# Designing a minibinder against a Clostridium WYL domain protein

The target is a WYL domain-containing protein from Clostridium.

Target sequence: MNKEFVQAVHEKKLILLKFHSNEKGIITRTCVPFDFGPSKIYKDGQNRYHFYDLDSPSNNHNLSILPTQIINIEVLSKSFEPSDFVTWSKINWFLKRDWGKYS

Starting binder: NQMNFDDLFDMVQNMPPEMKKRFVEFLRRRLERRLQARGGQDDEVNPEDFQLMQFIEQLEDLL

The predicted pose of the binder on its target:
């Protein structure tokens, strides 16, 4: 598991994600790191990194990519509040974290 | 008709087991059709499909 991703989840820091987008080639996005685990959408059992993409040009912010798609993760100094991004009521994280009531 | 997912979860929780299974299968097929209609593979998912998928996961834990 990517150490920068895990650090950013625990510290509640934004990240700068450079990756191979399936549709857009190599792009860089500012993201909230969410989780690492199987996708509930793509039923292939493969672990993915899950993010909220702050830079998305659309309303589709929930980003899920394979480890092989990651080129680089940089932990940023700016923090985020989980309450701004976790909008669902029942939370089942694969990666353990202390996000208060959003754990 | 503003039934939220919490109220719907409680209603499904009280269904007979076979009805729970059929309802979960119905929701999963609906999600699959929506994803196929989008042309398959996109890295980013719309909010409604993301919320529905999270809800299906919660319901599958009841089975």
């Amino acid at each position: 598991m990517n150490k920068e991703f895990v650090q950013a989840v625990h510290e509640k820091k934004l990240i700068l994600l450079k990756f191979h987008s399936n549709e857009k080639g190599i792009i860089t996005r500012t993201c909230v790191p969410f989780d690492f685990g199987p996708s509930k959408i793509y039923k292939d059992g493969q672990n993915r990194y899950h993010f909220y993409d702050l830079d998305s040009p659309s309303n589709n912010h929930n980003l899920s990519i394979l480890p092989t798609q990651i080129i680089n993760i940089e932990v940023l100094s700016k923090s985020f509040e989980p309450s701004d991004f976790v909008t669902w009521s029942k939370i089942n994280w694969f990666l353990k974290r202390d996000w208060g009531k959003y754990s | 008709n503003q039934m939220n997912f919490d109220d719907l979860f409680d209603m499904v929780q009280n269904m007979p087991p076979e009805m729970k299974k059929r309802f979960v299968e119905f929701l999963r097929r609906r999600l699959e059709r929506r994803l196929q209609a989008r042309g398959g593979q996109d890295d980013e998912v719309n909010p409604e499909d993301f919320q529905l998928m999270q809800f299906i996961e919660q319901l599958e834990d009841l089975l």

Every structure and binding effect described here is computed, and none has been measured.

## The binder's loop and its flanking helices

Round 1. The template, meaning the best design so far, is the starting binder. Its loop residue E44 forms a salt bridge with the target's R29, hydrogen-bonds to S56 and rests against D53, N60 and L63. What does E44I do?

Prediction: The swap is deleterious, and the binder has no reliable placement. Isoleucine offers neither charge nor hydrogen bonds, which probably matters on this polar surface.

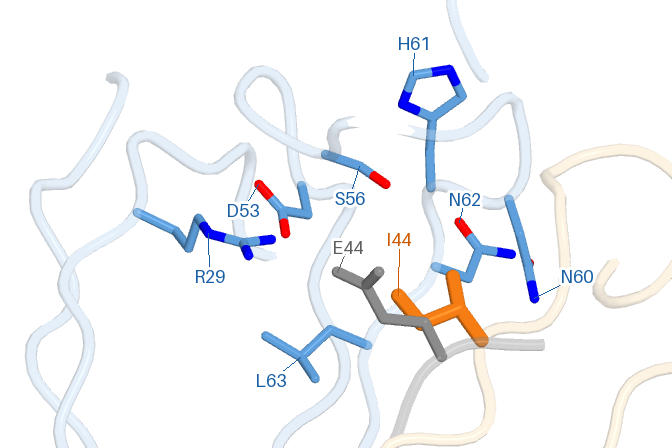
E44I near the target's R29, D53 and S56, with the old side chain gray, the new one orange and target residues blue. Dashes in these pictures mark polar contacts in a single prediction; the discussion ignores those that don't recur across predictions.

Round 2. Next door, the binder's D43 hydrogen-bonds to the target's S21, N22 and Q69, and pairs backbones with S64. How does D43H fare?

Prediction: It is a poorer predicted binder, with an uncertain position on the target. A mostly neutral ring likely cannot accept hydrogen bonds as the carboxylate does.

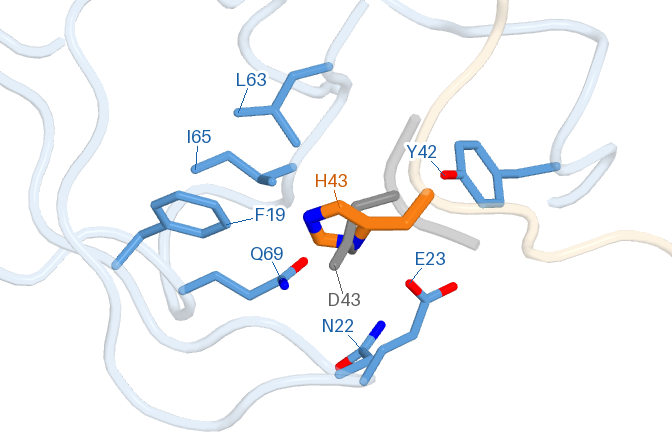
D43H beside the target's N22, I65 and Q69.

Round 3. In helix 1, the binder's D6 hydrogen-bonds to the target's S89. What happens with D6N?

Prediction: The effect is neutral. N6 makes no lasting contact with the target, so the bond to S89 seems to contribute little.

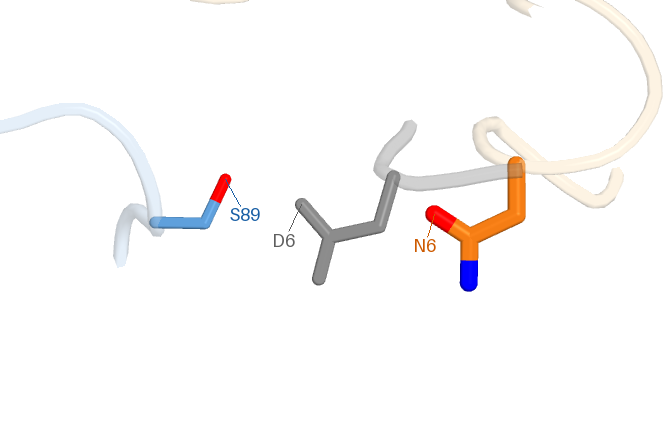
D6N and the target's S89.

Round 4. Besides D6 and E44, the binder has R28 in helix 2, near the target's like-charged K43, and E57 in helix 3, against the target's K40. What comes of combining D6N, R28F, E44G and E57D?

Prediction: The variant underperforms in silico and finds no convincing binding mode. D6N alone is neutral, and losing the glutamate at 44 is a plausible cause, but the other swaps cannot be cleared.

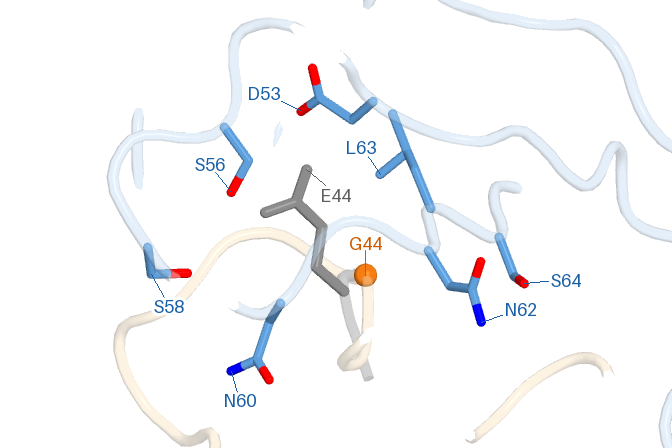
E44G near the target's D53, S56 and N60.

Round 5. The binder's E44 reaches the target's R29 and S56. How does E44D, with the same charge on a shorter side chain, compare?

Prediction: The predicted effect is negative, and the complex is again poorly defined. Charge alone appears insufficient, perhaps because aspartate falls short of those partners.

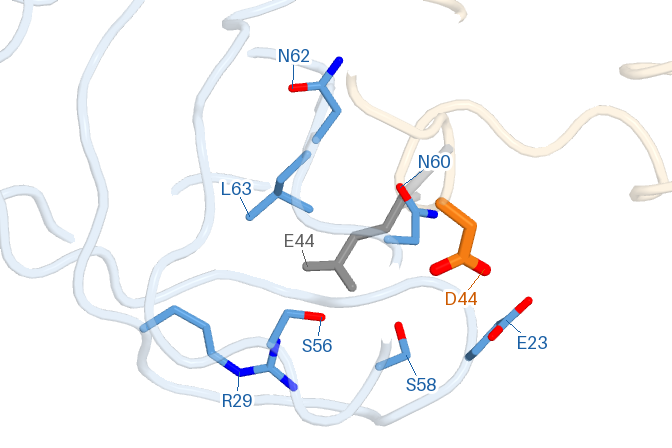
E44D with the target's R29, S56 and N60.

Round 6. The binder's F50, in helix 3, lies against the target's N62 and W88, while D6 contacts S89, R28 sits near K43 and D43 bonds to S21, N22 and Q69. What follows from D6Q, R28W, D43T and F50S together?

Prediction: This is a poorer predicted binder, with no trustworthy placement. Removing both a carboxylate and an aromatic ring may be costly, though no single swap can be blamed.

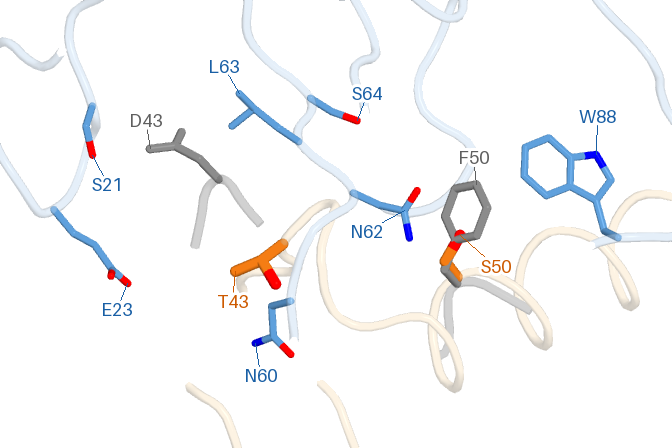
D43T and F50S near the target's S21, N62 and W88, with the variant laid onto the earlier design's pose.

Round 7. The binder's E44 lies near both the target's positive R29 and its negative D53. What does reversing the charge with E44R do?

Prediction: E44R is deleterious, and its pose is unresolved. Any attraction to D53 presumably fails to replace what glutamate supplies, and R29 would now repel.

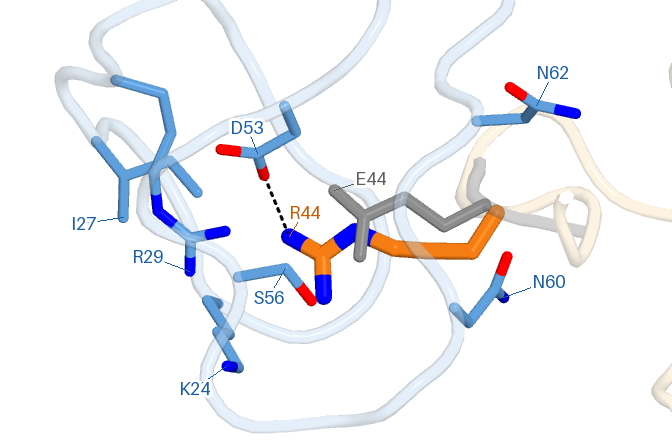
E44R among the target's K24, R29 and D53.

## Helix 3 and the adjoining loop

Round 8. The binder's P47, early in helix 3, only grazes the target's N59. What is the effect of P47F?

Prediction: It outperforms the template by a wide margin in silico and replaces it. F47 nestles against the target's F34, Y52, N62, F85 and V86, and burying a ring in this largely hydrophobic patch likely explains the gain. The binder's Q2 and M3 also pick up contacts around the target's F85 and T87.

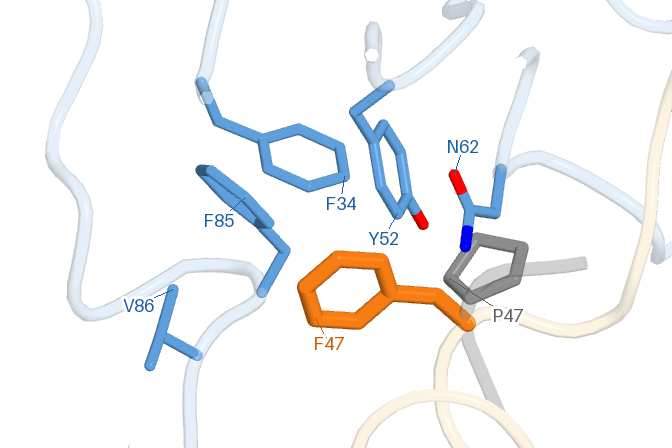
P47F against the target's F34, Y52, F85 and V86, with the old binder laid onto the new pose.

Round 9. In the new template, E44 still bonds to the target's R29 and S56, and now also touches N62. How does E44V fare?

Prediction: The swap is strongly deleterious. V44 merely brushes the target's N62, and the binder's neighboring D43 loses hydrogen bonds to S21 and the N22 backbone. Glutamate's length and charge together seem to hold this loop in position.

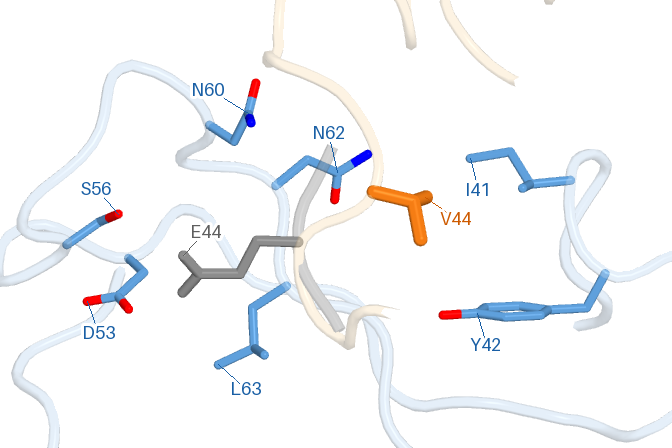
E44V near the target's D53, S56 and N62.

Round 10. The binder's F50 now sits against the target's F34, I91 and W93. What does F50W bring?

Prediction: The swap is beneficial and is carried forward. W50 keeps those partners and adds the target's N62, suggesting that the larger ring fills the site more completely. The binder's D6 also gains a backbone bond to the target's T87.

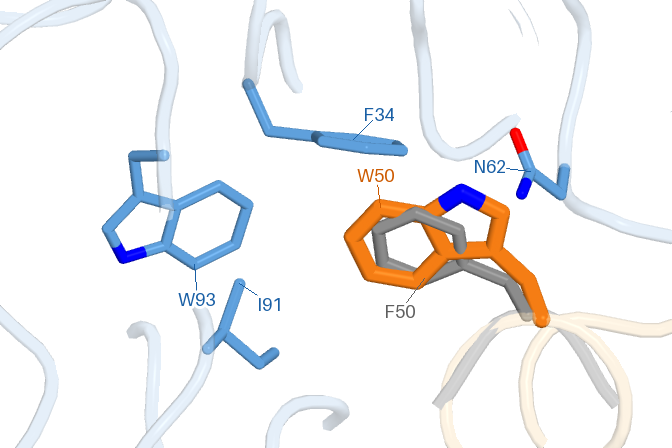
F50W with the target's F34, N62, I91 and W93.

## Helix 1 and binder position 43

Round 11. The binder's F5 rests on the target's W88 and pairs backbones with T87. Its D42 bonds to the target's Y42 near the like-charged E23, its D43 bonds to N22, and its Q54 leans on K40. What do F5D, D42A, D43E and Q54N do together?

Prediction: The set underperforms in silico. E43 adds bonds to the target's S21 and Q69, D5 to S89, and N54 to the N92 backbone, while A42 keeps its bond to Y42. However, the binder's Q2, M3 and residue 5 lose their hold around the target's F85 and T87, which may outweigh those gains.

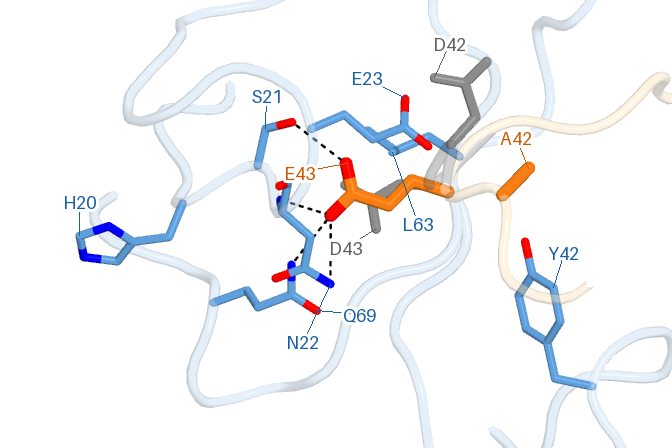
D43E and D42A near the target's S21, N22, Y42 and Q69.

Round 12. The template's D43 contacts only the target's N22. What does D43E do by itself?

Prediction: It is a better predicted binder and becomes the template. E43 hydrogen-bonds to the target's S21, N22 and Q69, pairs backbones with S64, and lies along L63 and I65. The extra methylene probably brings the carboxylate within reach of all these donors. This points to the other swaps, singly or together, as the problem in round 11.

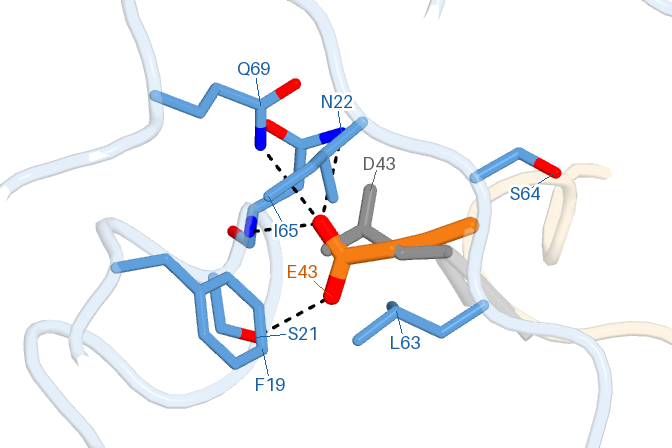
D43E among the target's S21, N22, S64 and Q69.

Round 13. The binder's D7, in helix 1, has no persistent contact with the target. Does D7E change the picture?

Prediction: The swap is neutral, and the template stays. E7 also remains clear of the target. A salt bridge appears elsewhere, between the binder's D42 and the target's R48, without a net predicted benefit.

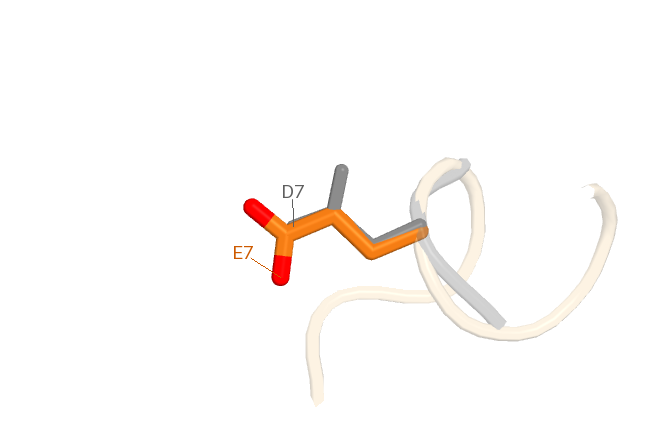
D7E, with no target residue close enough to be drawn.

Round 14. The binder's F5 lies on the target's W88, its backbone bonded to T87. How does F5R compare?

Prediction: It is a much poorer predicted binder. R5 still touches W88, but the binder's residues 3, 5 and 6 all lose their bonds to T87. An aromatic ring likely seats helix 1 better than a charged side chain, which would also fit F5D in round 11.

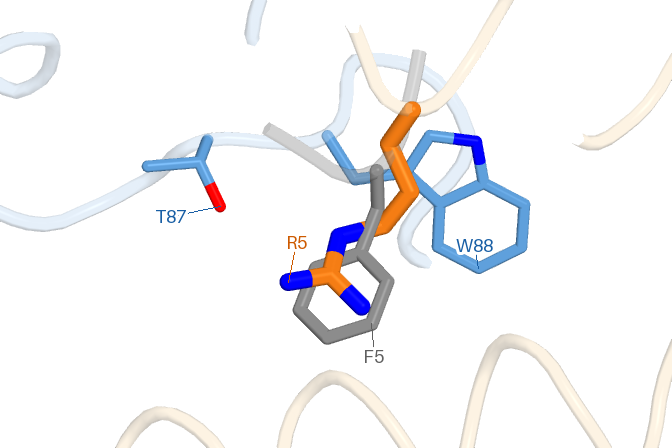
F5R beside the target's T87 and W88.

Round 15. The binder's E43 bonds to the target's S21, N22 and Q69 and touches L63 and I65. What happens with E43F?

Prediction: The predicted effect is negative. F43 settles against the target's D53 and L63 without those hydrogen bonds, and the binder's E44 loses its salt bridge to R29. As with histidine, a ring seems a poor substitute for a carboxylate here.

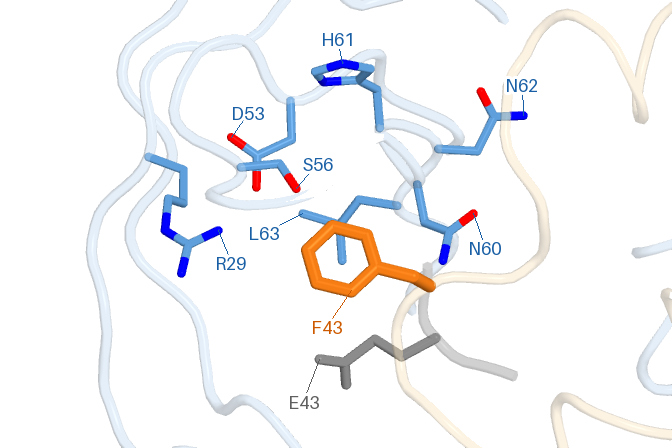
E43F near the target's R29, D53 and L63.

## Where helix 2 meets the loop

Round 16. The binder's Q41 skims the target's E23 and Y42, its D42 rests on Y42, its N46 bonds to N59 and N60, and its M53 hardly reaches K40 and I41. What results from Q41T, D42E, N46S and M53G?

Prediction: The combination is beneficial, and all four swaps enter the template. Locally little changes: T41 and G53 stay peripheral, E42 still rests on the target's Y42, and S46 keeps only the bond to N60. Farther away, helix 1 trades its T87 bonds for D6 contacts with the target's W88 and K90, including a salt bridge. These contacts do not reveal which swap helps.

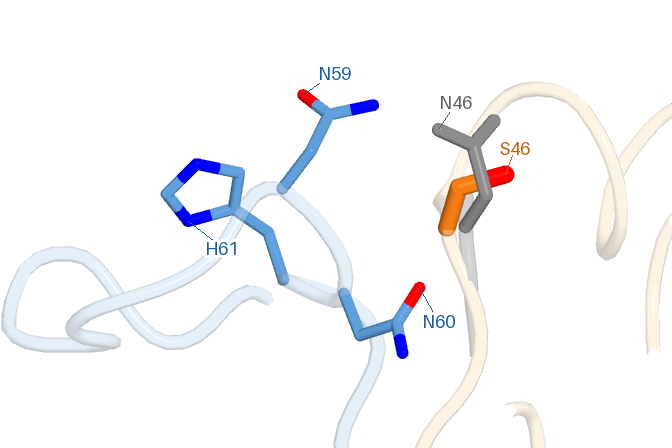
N46S with the target's N59, N60 and H61.

Round 17. The binder's T41 makes only glancing contact with the target's E23 and Y42. What does T41W do?

Prediction: It underperforms in silico. W41 does press against the target's I41 and Y42, but the binder's R38 loses its backbone bond to N60, and its D6 no longer rests on K90. The bulky ring may nudge the binder out of position.

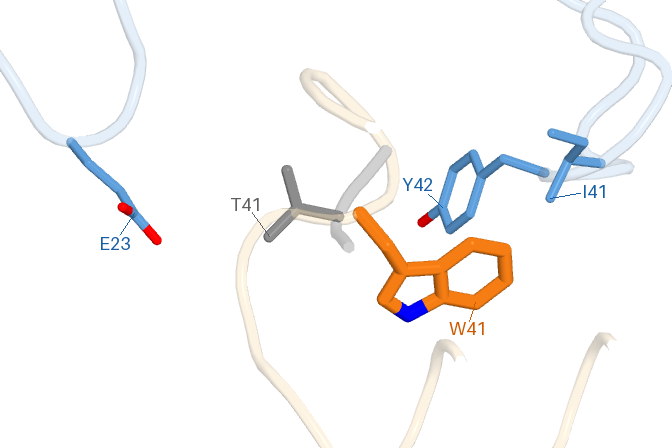
T41W near the target's E23, I41 and Y42.

Round 18. In helix 2, the binder's L35 just brushes the target's I41 and Y42. How does L35M fare?

Prediction: The effect is neutral, so leucine stays. M35 makes fuller contact with the target's I41, but this peripheral packing appears to count for little.

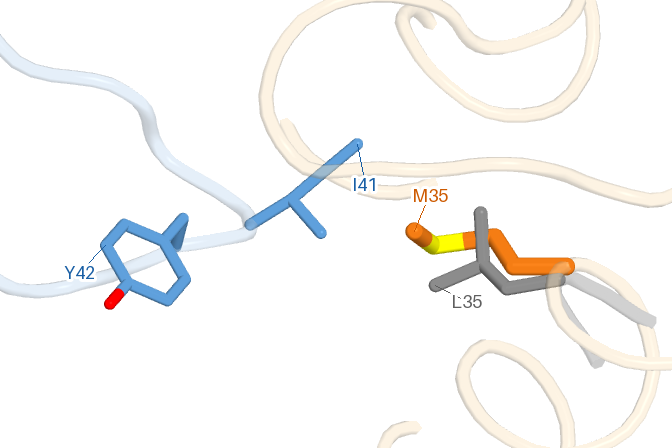
L35M beside the target's I41 and Y42.

## What this target wants from a binder

The best design is the template from round 16, carrying Q41T, D42E, D43E, N46S, P47F, F50W and M53G. It is a far better predicted binder than the start, and its modelled interface is well defined.

Final binder: NQMNFDDLFDMVQNMPPEMKKRFVEFLRRRLERRLQARGGTEEEVSFEDWQLGQFIEQLEDLL

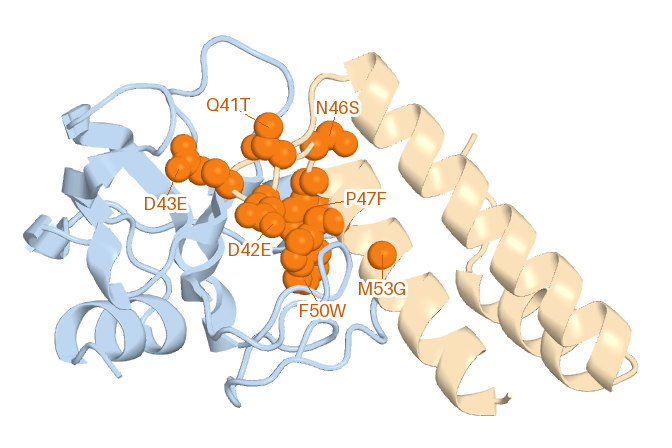
The final complex, with the target pale blue, the binder pale orange and side chains that differ from the start as orange spheres.

The predictions favor large aromatic side chains on helix 3. Phenylalanine at binder position 47 meets the target's F34, Y52, F85 and V86, and tryptophan at 50 meets F34, N62, I91 and W93. On helix 1, they favor keeping the binder's F5 against the target's W88.

In the loop, they favor glutamate at both 43 and 44. The binder's E43 ties together the target's S21, N22 and Q69. Its E44 outperforms every replacement tried in silico, although its salt bridge partner shifts from the target's R29 to K24 in the final model. Beside it, the binder's V45 pairs backbones with the target's H61 and N62.

Conservative swaps at binder positions 6, 7 and 35 make little predicted difference. The predictions argue against rings at 43, shortening E44 or removing or reversing its charge, arginine at 5, and tryptophan at 41.